# Tuning a nanobody against Erwinia DNA polymerase V

The target is DNA polymerase V from Erwinia, or possibly one domain of it.

Target sequence: MARTYEIKSAFLNSIKRDATKGQVVNTSDFVKELEKVNHHFTRREANEWIDYYQPSWREYAEEGYELKRFFLMNMGYTR

Starting nanobody, numbered sequentially along its chain: QVQLVESGGGLVQPGGSLRLSCAASGFTFHIDIVNWYRQVPGQGLEWVTSILYGGRTFYADSVKGRFTVSRDNPKSTVSLQMNSLKPEDTGVYYCMALQLDDRPSLHWGQGTQVTVSS

Structure prediction before any mutation:
């Protein structure tokens, strides 16, 4: 419970604004934010966490091995 | 029952200021992201600003330096300070709240009118 809260906080801190996609997260930024709170995820582990705990986010690009970009899906709002 | 209510809109002259408020009630968990949008007559919705639970903010280029978004978590409110208002800022301003857990939710307010005119 407490660990999941810290991980979600790192996820939220990694959010950036993109002109086309709105809110986005990339794998490397999430890993860096996790390291700041003493969680050492591999890229694969970070991506798996997003897939499992953040179902409103969709992968839209992969820029290298497990180096992904996710956007917050449109749920009836404009970007 | 979840509710968002915007307030603080009105008529102001160019160069003036307004402060909008978005009051949230009925949410059982933290609101992860609050966005402000505006509806300009004859155009679609335009994203204006975002504020994240941790306090990080983002602004559209058209409002940077003039608008400041803030949140008061104990009061469950988000405020939008709008300075140096221009006629092109005229529109209906909506707040929208996102919760991004395993049961994600999205809620809109009803909107508040801002009119910038002589």
């Amino acid at each position: 419970m407490a660990r999941t809260y810290e991980i979600k906080s790192a996820f939220l801190n990694s959010i950036k604004r993109d002109a086309t996609k709105g809110q986005v997260v990339n794998t490397s930024d999430f890993v860096k934010e996790l390291e700041k709170v003493n969680h050492h995820f591999t890229r694969r582990e970070a991506n798996e966490w997003i897939d499992y705990y953040q179902p409103s986010w969709r992968e839209y690009a992969e820029e290298g091995y497990e180096l992904k970009r996710f956007f917050l899906m449109n749920m009836g709002y404009t970007r | 029952q979840v509710q968002l209510v915007e307030s603080g809109g009105g008529l102001v002259q160019p160069g003036g200021s307004l402060r909008l408020s978005c009051a949230a009630s009925g949410f059982t968990f933290h609101i992860d992201i609050v966005n402000w949008y505006r509806q300009v007559p004859g155009q679609g919705l335009e994203w204006v600003t975002s504020i994240l639970y941790g306090g990080r903010t983002f602004y559209a280029d058209s409002v940077k330096g003039r608008f400041t978004v803030s949140r008061d978590n104990p009061k469950s409110t988000v405020s939008l300070q709008m300075n140096s208002l221009k006629p092109e800022d005229t529109g209906v301003y909506y707040c929208m709240a996102l919760q991004l857990d395993d049961r994600p939710s999205l809620h809109w307010g009803q909107g508040t009118q801002v009119t910038v005119s002589s």

Every structure and binding change here is a computational model's prediction, not a measurement.

1. How does changing the binder's leucine 106 to alanine affect binding strength? Predicted binding strength increases, and this mutant becomes the working design. Leu106, in the CDR3 loop, rests against the target's Met75 and Tyr77, while alanine only grazes Met75. Less contact does not explain a gain, though a smaller side chain may let its neighbors settle better.

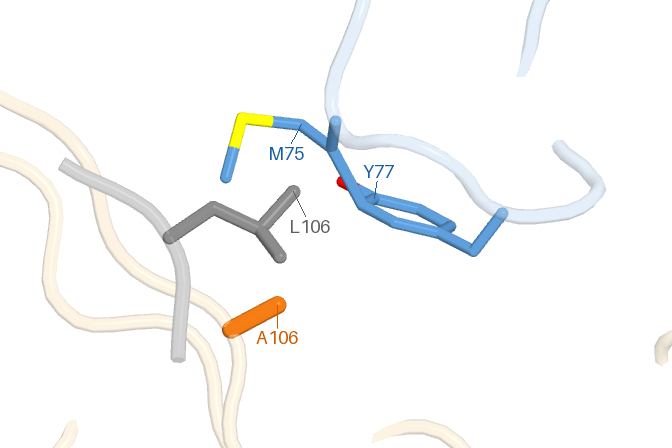
Leucine 106 to alanine beside the target's Met75 and Tyr77, with the old side chain gray, the new one orange and target residues blue. Each close-up shows one of several predicted models, with close polar atoms joined by dashes; the text follows the consensus of the predictions, so the two can differ.

2. What do arginine 56 to tyrosine, serine 105 to arginine and alanine 106 to proline do to affinity? They lower predicted affinity sharply, leaving no reliable bound structure. In the working design, Arg56 in CDR2 hydrogen-bonds to the target's backbone at Asn13 and Ile15, and the two CDR3 residues brush its Met75. Tyrosine may be unable to reproduce those bonds, but any of the three could be responsible.

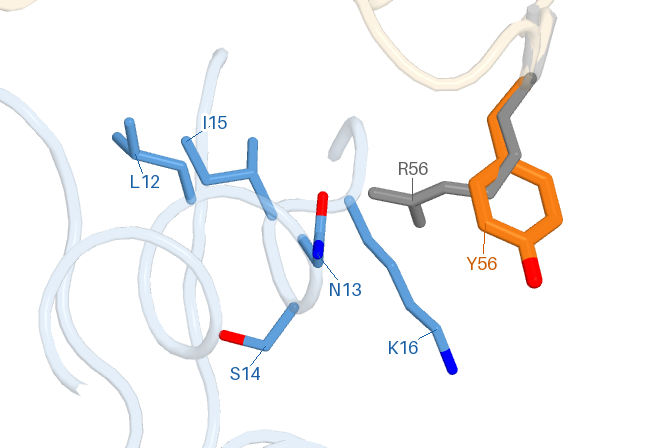
Arginine 56 to tyrosine, overlaid on the earlier pose near target residues Leu12 to Lys16.

3. Do isoleucine 33 to lysine, serine 50 to tryptophan and leucine 98 to methionine help or hurt? They hurt predicted binding badly, and the model cannot place the mutant with confidence. Beforehand, Ile33 in CDR1 leans on the target's Ile15, Ser50 skims its Arg17 and Leu98 meets its Gln23. A charge against greasy Ile15, or a large ring where serine fits, could be costly.

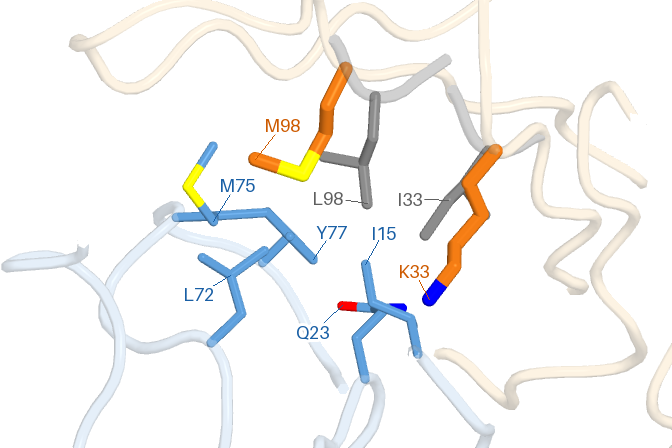
Leucine 98 to methionine and isoleucine 33 to lysine on the earlier pose, with the target's Ile15, Gln23, Leu72, Met75 and Tyr77.

4. Do arginine 56 to glycine, leucine 98 to valine and aspartate 102 to leucine hurt binding? Yes, predicted binding weakens. Glycine gives up both of Arg56's backbone bonds, and Leu102 loses aspartate's faint contact with the target's Lys8 and Tyr53. Val98 meets the target's Leu72 instead of Gln23, which now hydrogen-bonds to the binder's Ser50. The lost arginine bonds are a plausible cause, though not an isolated one.

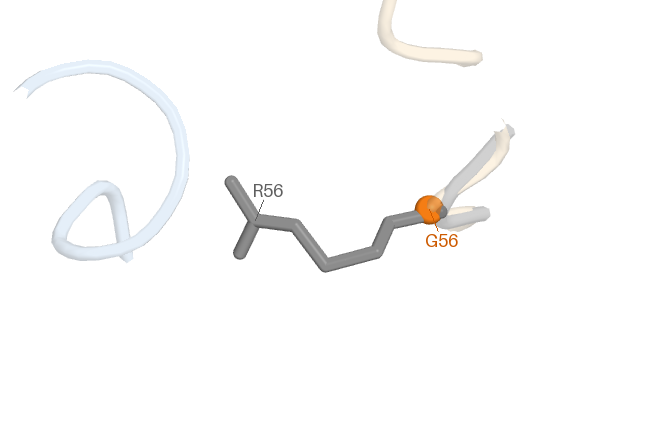
Arginine 56 to glycine, with the old binder overlaid on the new pose and no target residue near enough to draw.

5. What do aspartate 32 to leucine and isoleucine 33 to valine do to the strength of the complex? They weaken it greatly in the prediction, and no dependable pose emerges. These CDR1 neighbors lie at the target's Leu12 and Ile15, respectively. Asp32 also pairs with the target's Lys8 in the starting design, an option leucine lacks, and the shorter valine may fall short of Ile15.

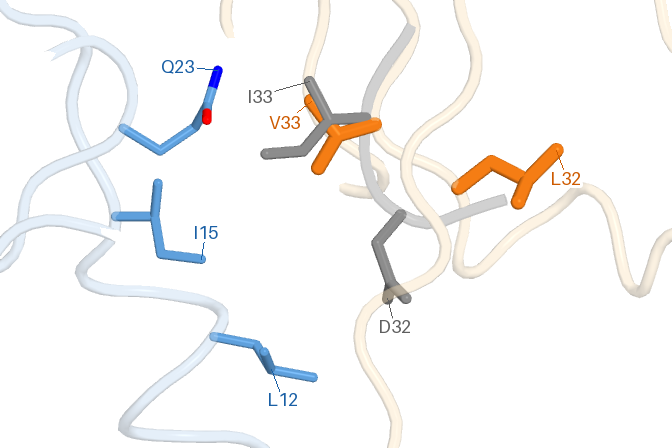
Isoleucine 33 to valine and aspartate 32 to leucine on the earlier pose, near the target's Leu12, Ile15 and Gln23.

6. How do isoleucine 33 to valine, arginine 56 to lysine and phenylalanine 58 to leucine affect binding strength? Predicted binding strength decreases. Lys56 keeps the bonds to the target's backbone, and Leu58 still lies against its Lys16 and Arg17. However, Val33 and the binder's Leu52 both let go of the target's Ile15. That thinner hydrophobic contact may outweigh a new one between the binder's Tyr53 and the target's Tyr5.

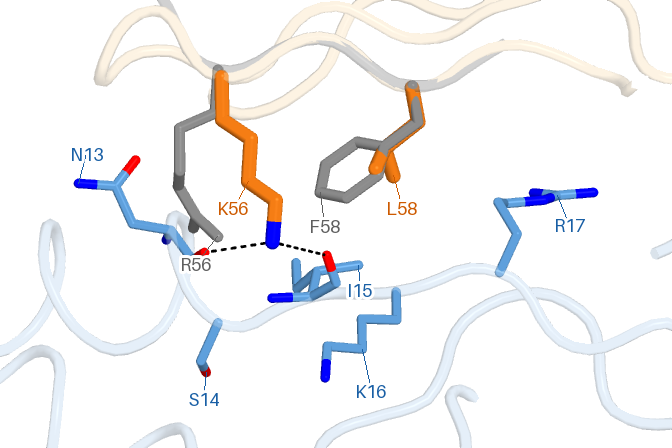
Arginine 56 to lysine and phenylalanine 58 to leucine, with the old binder overlaid on the new pose beside target residues Asn13 to Arg17.

7. What do leucine 100 to arginine and serine 105 to tryptophan do to affinity? Predicted affinity falls steeply, with no trustworthy placement for the mutant. Leu100 in CDR3 makes a hydrophobic contact with the target's Leu12, and Ser105 just reaches its Met75. Arginine would bring positive charge near the target's Lys8, and tryptophan adds considerable bulk, so either could be at fault.

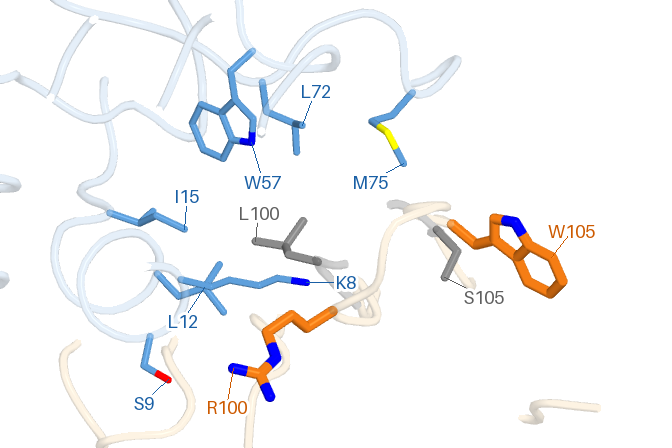
Leucine 100 to arginine and serine 105 to tryptophan on the earlier pose, with target residues including Lys8, Leu12 and Met75.

8. Do leucine 98 to glutamate and alanine 106 to leucine help or hurt? They hurt a great deal in the model, which finds no convincing complex. Leu98 sits against the target's Gln23, and Ala106 lightly touches its Met75. Restoring Leu106 undoes the earlier gain, but the starting design docks with that leucine. Suspicion therefore also falls on glutamate, a charge near the target's nonpolar Leu72 and Met75.

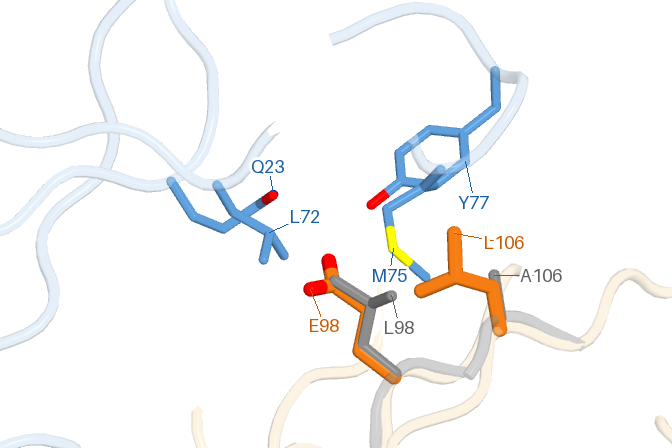
Leucine 98 to glutamate and alanine 106 to leucine on the earlier pose, near the target's Gln23, Leu72, Met75 and Tyr77.

9. Do isoleucine 33 to leucine and leucine 100 to isoleucine hurt binding? Yes, predicted binding is far weaker. The binder shifts: Leu33 meets the target's Gln23 instead of Ile15, and Ile100 adds its Lys8 and Gln54 to the Leu12 contact. Although the binder's Arg103 reaches the target's Pro55, CDR2 loses contacts with Ile15 and Lys16. Side-chain shape seems to matter even when size is unchanged.

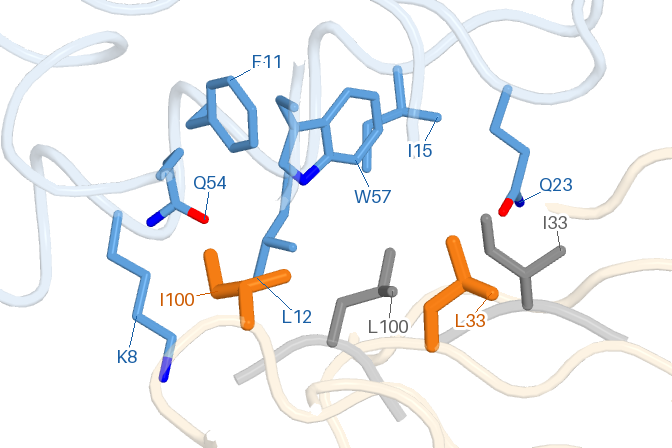
Leucine 100 to isoleucine and isoleucine 33 to leucine, with target residues including Lys8, Leu12, Ile15, Gln23 and Gln54.

10. What do asparagine 35 to serine, arginine 56 to proline and proline 104 to isoleucine do to the strength of the complex? The modelled complex is much weaker, and its arrangement is uncertain. Originally, Asn35 skirts the target's Arg17 and Gln23, while Pro104 nestles against its Ser56, Leu72 and Met75. Proline cannot donate Arg56's hydrogen bonds, and moving a proline into one loop and out of another may reshape both.

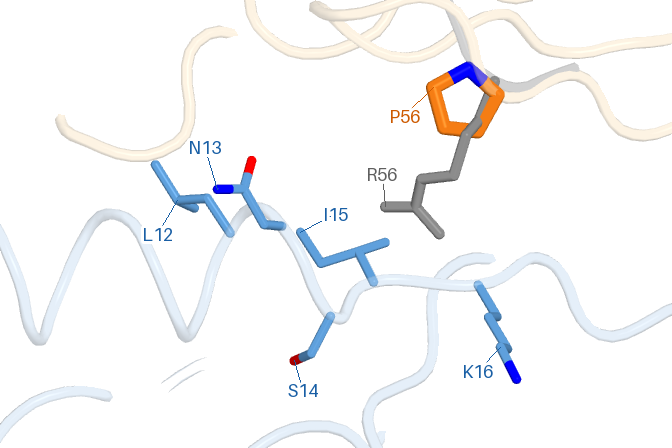
Arginine 56 to proline, overlaid on the earlier pose beside target residues Leu12 to Lys16.

11. How do isoleucine 33 to valine and aspartate 101 to glutamate affect binding strength? Predicted binding strength drops heavily, and no pose is well supported. Ile33 normally contacts the target's Ile15, and Asp101 sits at the edge of its Lys8. Glutamate keeps the charge, so the contacts offer no clear explanation. Valine 33 recurs in the losses, but always in company.

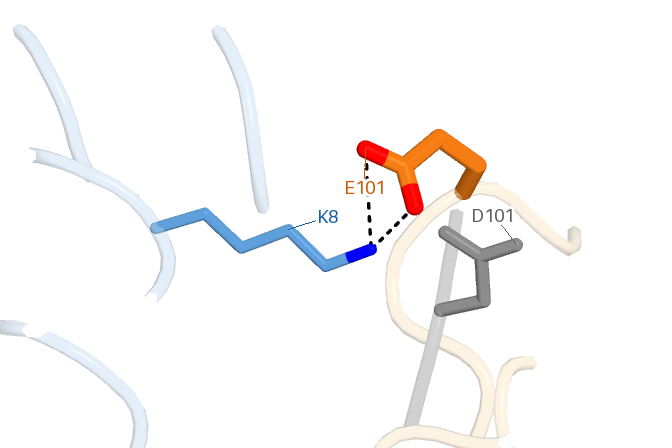
Aspartate 101 to glutamate near the target's Lys8.

12. What do phenylalanine 29 to glycine and serine 105 to threonine do to affinity? They raise predicted affinity, and this mutant is the new working design. Position 29 in CDR1 has no lasting target contact either way, and Thr105 loses serine's slight touch on the target's Met75. The binder's Trp108 gains the target's Thr78, while its Leu52 loosens from Ile15. The benefit may be indirect, and neither substitution can claim it alone.

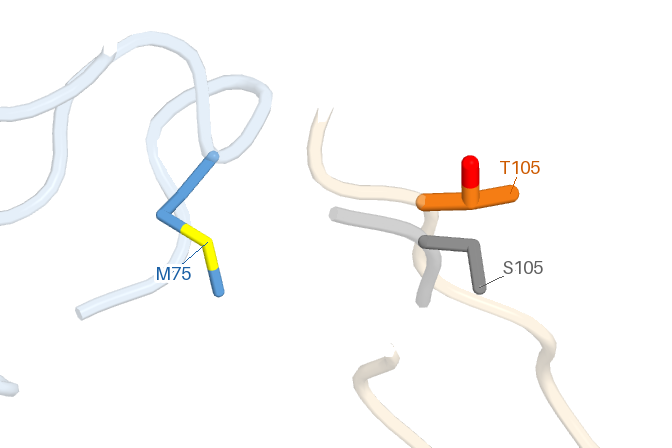
Serine 105 to threonine near the target's Met75.

13. Do isoleucine 33 to arginine, leucine 52 to histidine and leucine 98 to aspartate help or hurt? They hurt predicted binding severely, and the model settles on no credible pose. In the working design, Ile33 rests on the target's Ile15, Leu52 grazes its Leu12 and Ile15, and Leu98 lies on its Met75. All three substitutions put polar or charged groups against greasy partners, which probably explains the loss.

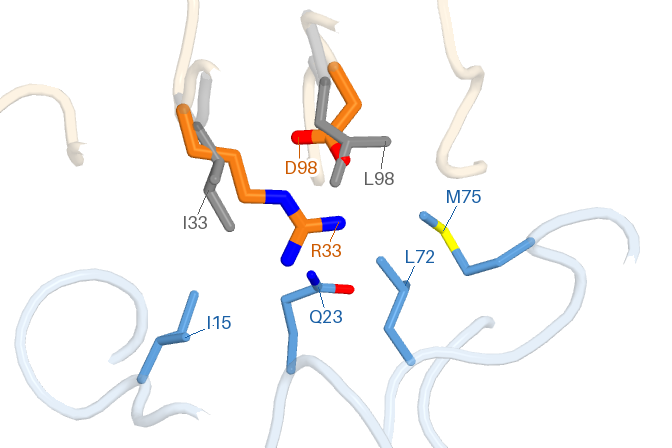
Isoleucine 33 to arginine and leucine 98 to aspartate on the earlier pose, with the target's Ile15, Gln23, Leu72 and Met75.

14. Does leucine 98 to methionine hurt binding? Yes, predicted binding declines. Methionine keeps the target's Met75 and also reaches its Gln23 and Leu72. Elsewhere, the binder's Ile33 loses Ile15, and its framework Tyr37 trades the target's Thr78 and a backbone bond to Arg79 for Tyr77. The local gain appears to cost more in the surrounding fit.

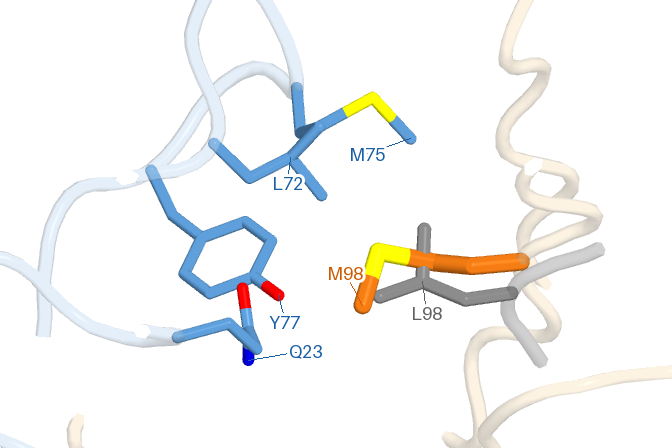
Leucine 98 to methionine among the target's Gln23, Leu72, Met75 and Tyr77.

15. What does aspartate 101 to glycine do to the strength of the complex? It weakens the predicted complex. Asp101 forms a salt bridge with the target's Lys8 in the working design, whereas glycine only brushes its Tyr53, Gln54 and Pro55. The binder's Asp32 takes over Lys8, and its Trp108 moves from Thr78 to Tyr77. Here the replacement bridge apparently does not make up the difference.

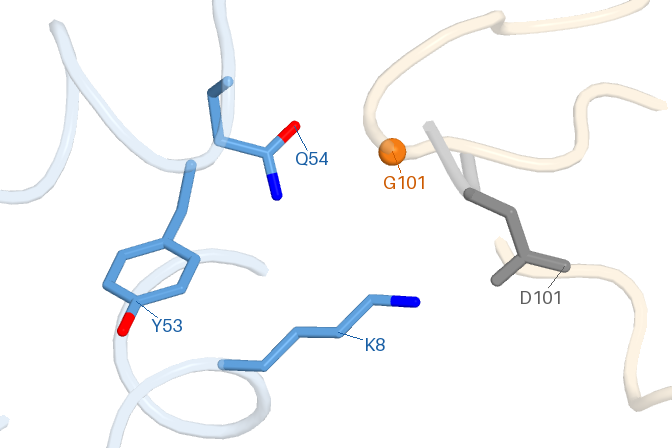
Aspartate 101 to glycine near the target's Lys8, Tyr53 and Gln54.

16. How does proline 104 to tryptophan affect binding strength? Predicted binding strength falls dramatically, with no believable docking. Pro104 fits against the target's Ser56 and Leu72. This single substitution suggests that the site has little room for a large ring, or that CDR3 relies on proline's rigidity.

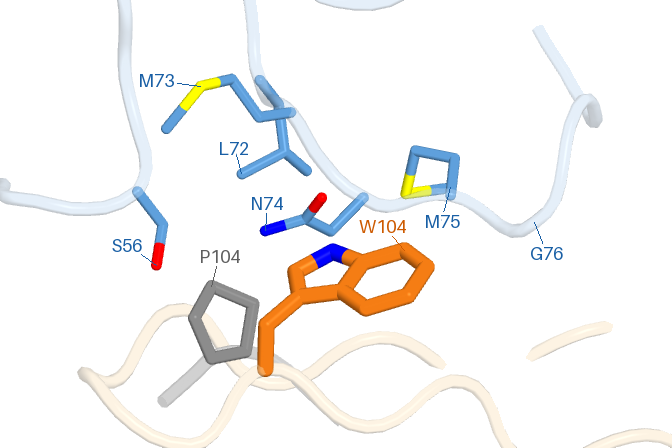
Proline 104 to tryptophan on the earlier pose, beside the target's Ser56 and Leu72 to Gly76.

17. What do methionine 96 to tryptophan, leucine 98 to methionine and aspartate 101 to glycine do to affinity? They raise predicted affinity, and all three enter the working design. The binder shifts. Where Met96 only grazed the target's Met75, Trp96 covers its Gly76. Met98 contacts the target's Leu72 instead of Met75, and Gly101 hydrogen-bonds through its backbone to Gln54, leaving Lys8 to the binder's Asp32. Ile33 releases the target's Ile15, and Tyr37 moves to its Tyr77. Since Met98 and Gly101 each hurt alone, tryptophan or the combination probably brings the gain.

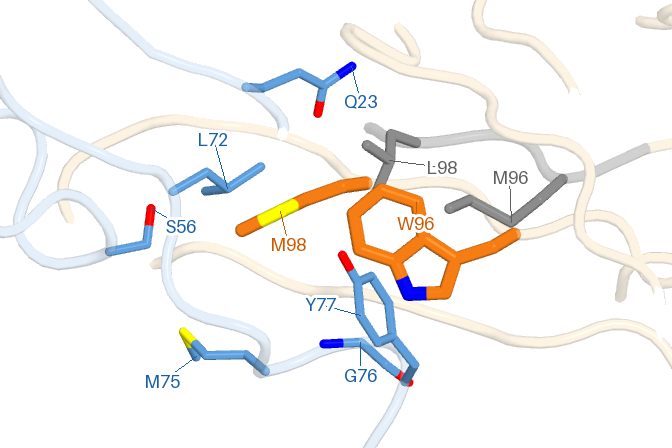
Leucine 98 to methionine and methionine 96 to tryptophan, with target residues including Leu72, Met75, Gly76 and Tyr77.

18. Does tryptophan 96 to aspartate help or hurt? It hurts predicted binding. Aspartate touches the target's Met75 instead of Gly76. The binder's Tyr37 swaps the target's Tyr77 for a hydrogen bond to Asn74, and its Asp102 loses a backbone bond with the target's Tyr53, although Leu100 gains contacts. A broad ring likely suits the exposed backbone of glycine better than a small charged group does.

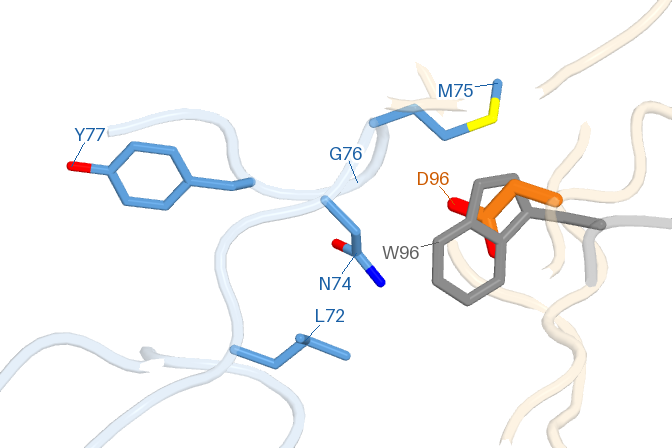
Tryptophan 96 to aspartate near the target's Leu72 and Asn74 to Tyr77.

The best design is mutant 17, carrying Gly29, Trp96, Met98, Gly101, Thr105 and Ala106. It is predicted to bind far better than the start, with moderate confidence in the interface.

Final sequence: QVQLVESGGGLVQPGGSLRLSCAASGFTGHIDIVNWYRQVPGQGLEWVTSILYGGRTFYADSVKGRFTVSRDNPKSTVSLQMNSLKPEDTGVYYCWAMQLGDRPTAHWGQGTQVTVSS

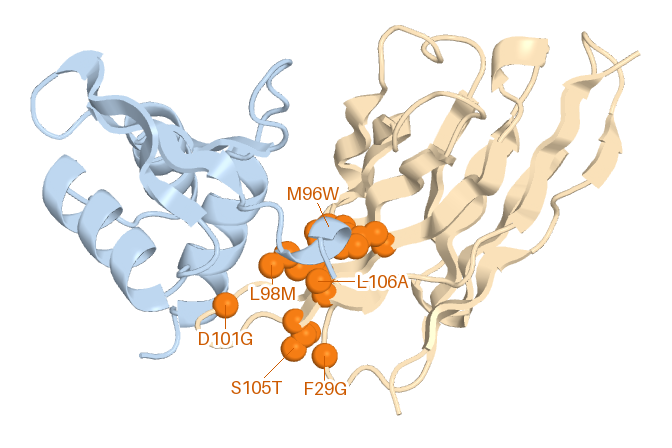
The final complex, with the target pale blue, the binder pale orange and side chains that differ from the start as orange spheres.

So what does this target want? Along its stretch from Leu72 to Tyr77, the predictions favor nonpolar and aromatic partners: tryptophan at binder position 96 over Gly76, an uncharged chain at 98, and the framework's Tyr37, Leu45 and Trp108 around Tyr77. They prefer alanine to leucine at 106, and proline at 104 against the target's Ser56.

Around the target's Lys8 to Arg17, the favored design offers Asp32 to Lys8, Leu100 to Phe11, Leu52 to Ile15, and Phe58 and Trp47 to Arg17. Its Arg56 donates hydrogen bonds to the target's backbone. Its Asn35 and Ser50 hydrogen-bond to the target's Gln23, and its backbone at 101 and 102 bonds to the target's Gln54 and Tyr53.

The predictions argue against tryptophan at binder position 104, aspartate at 96, and either Met98 or Gly101 introduced alone. They also discourage replacing Ile33 or Arg56 and putting charge at 98 or 100, though those changes appear only alongside other substitutions.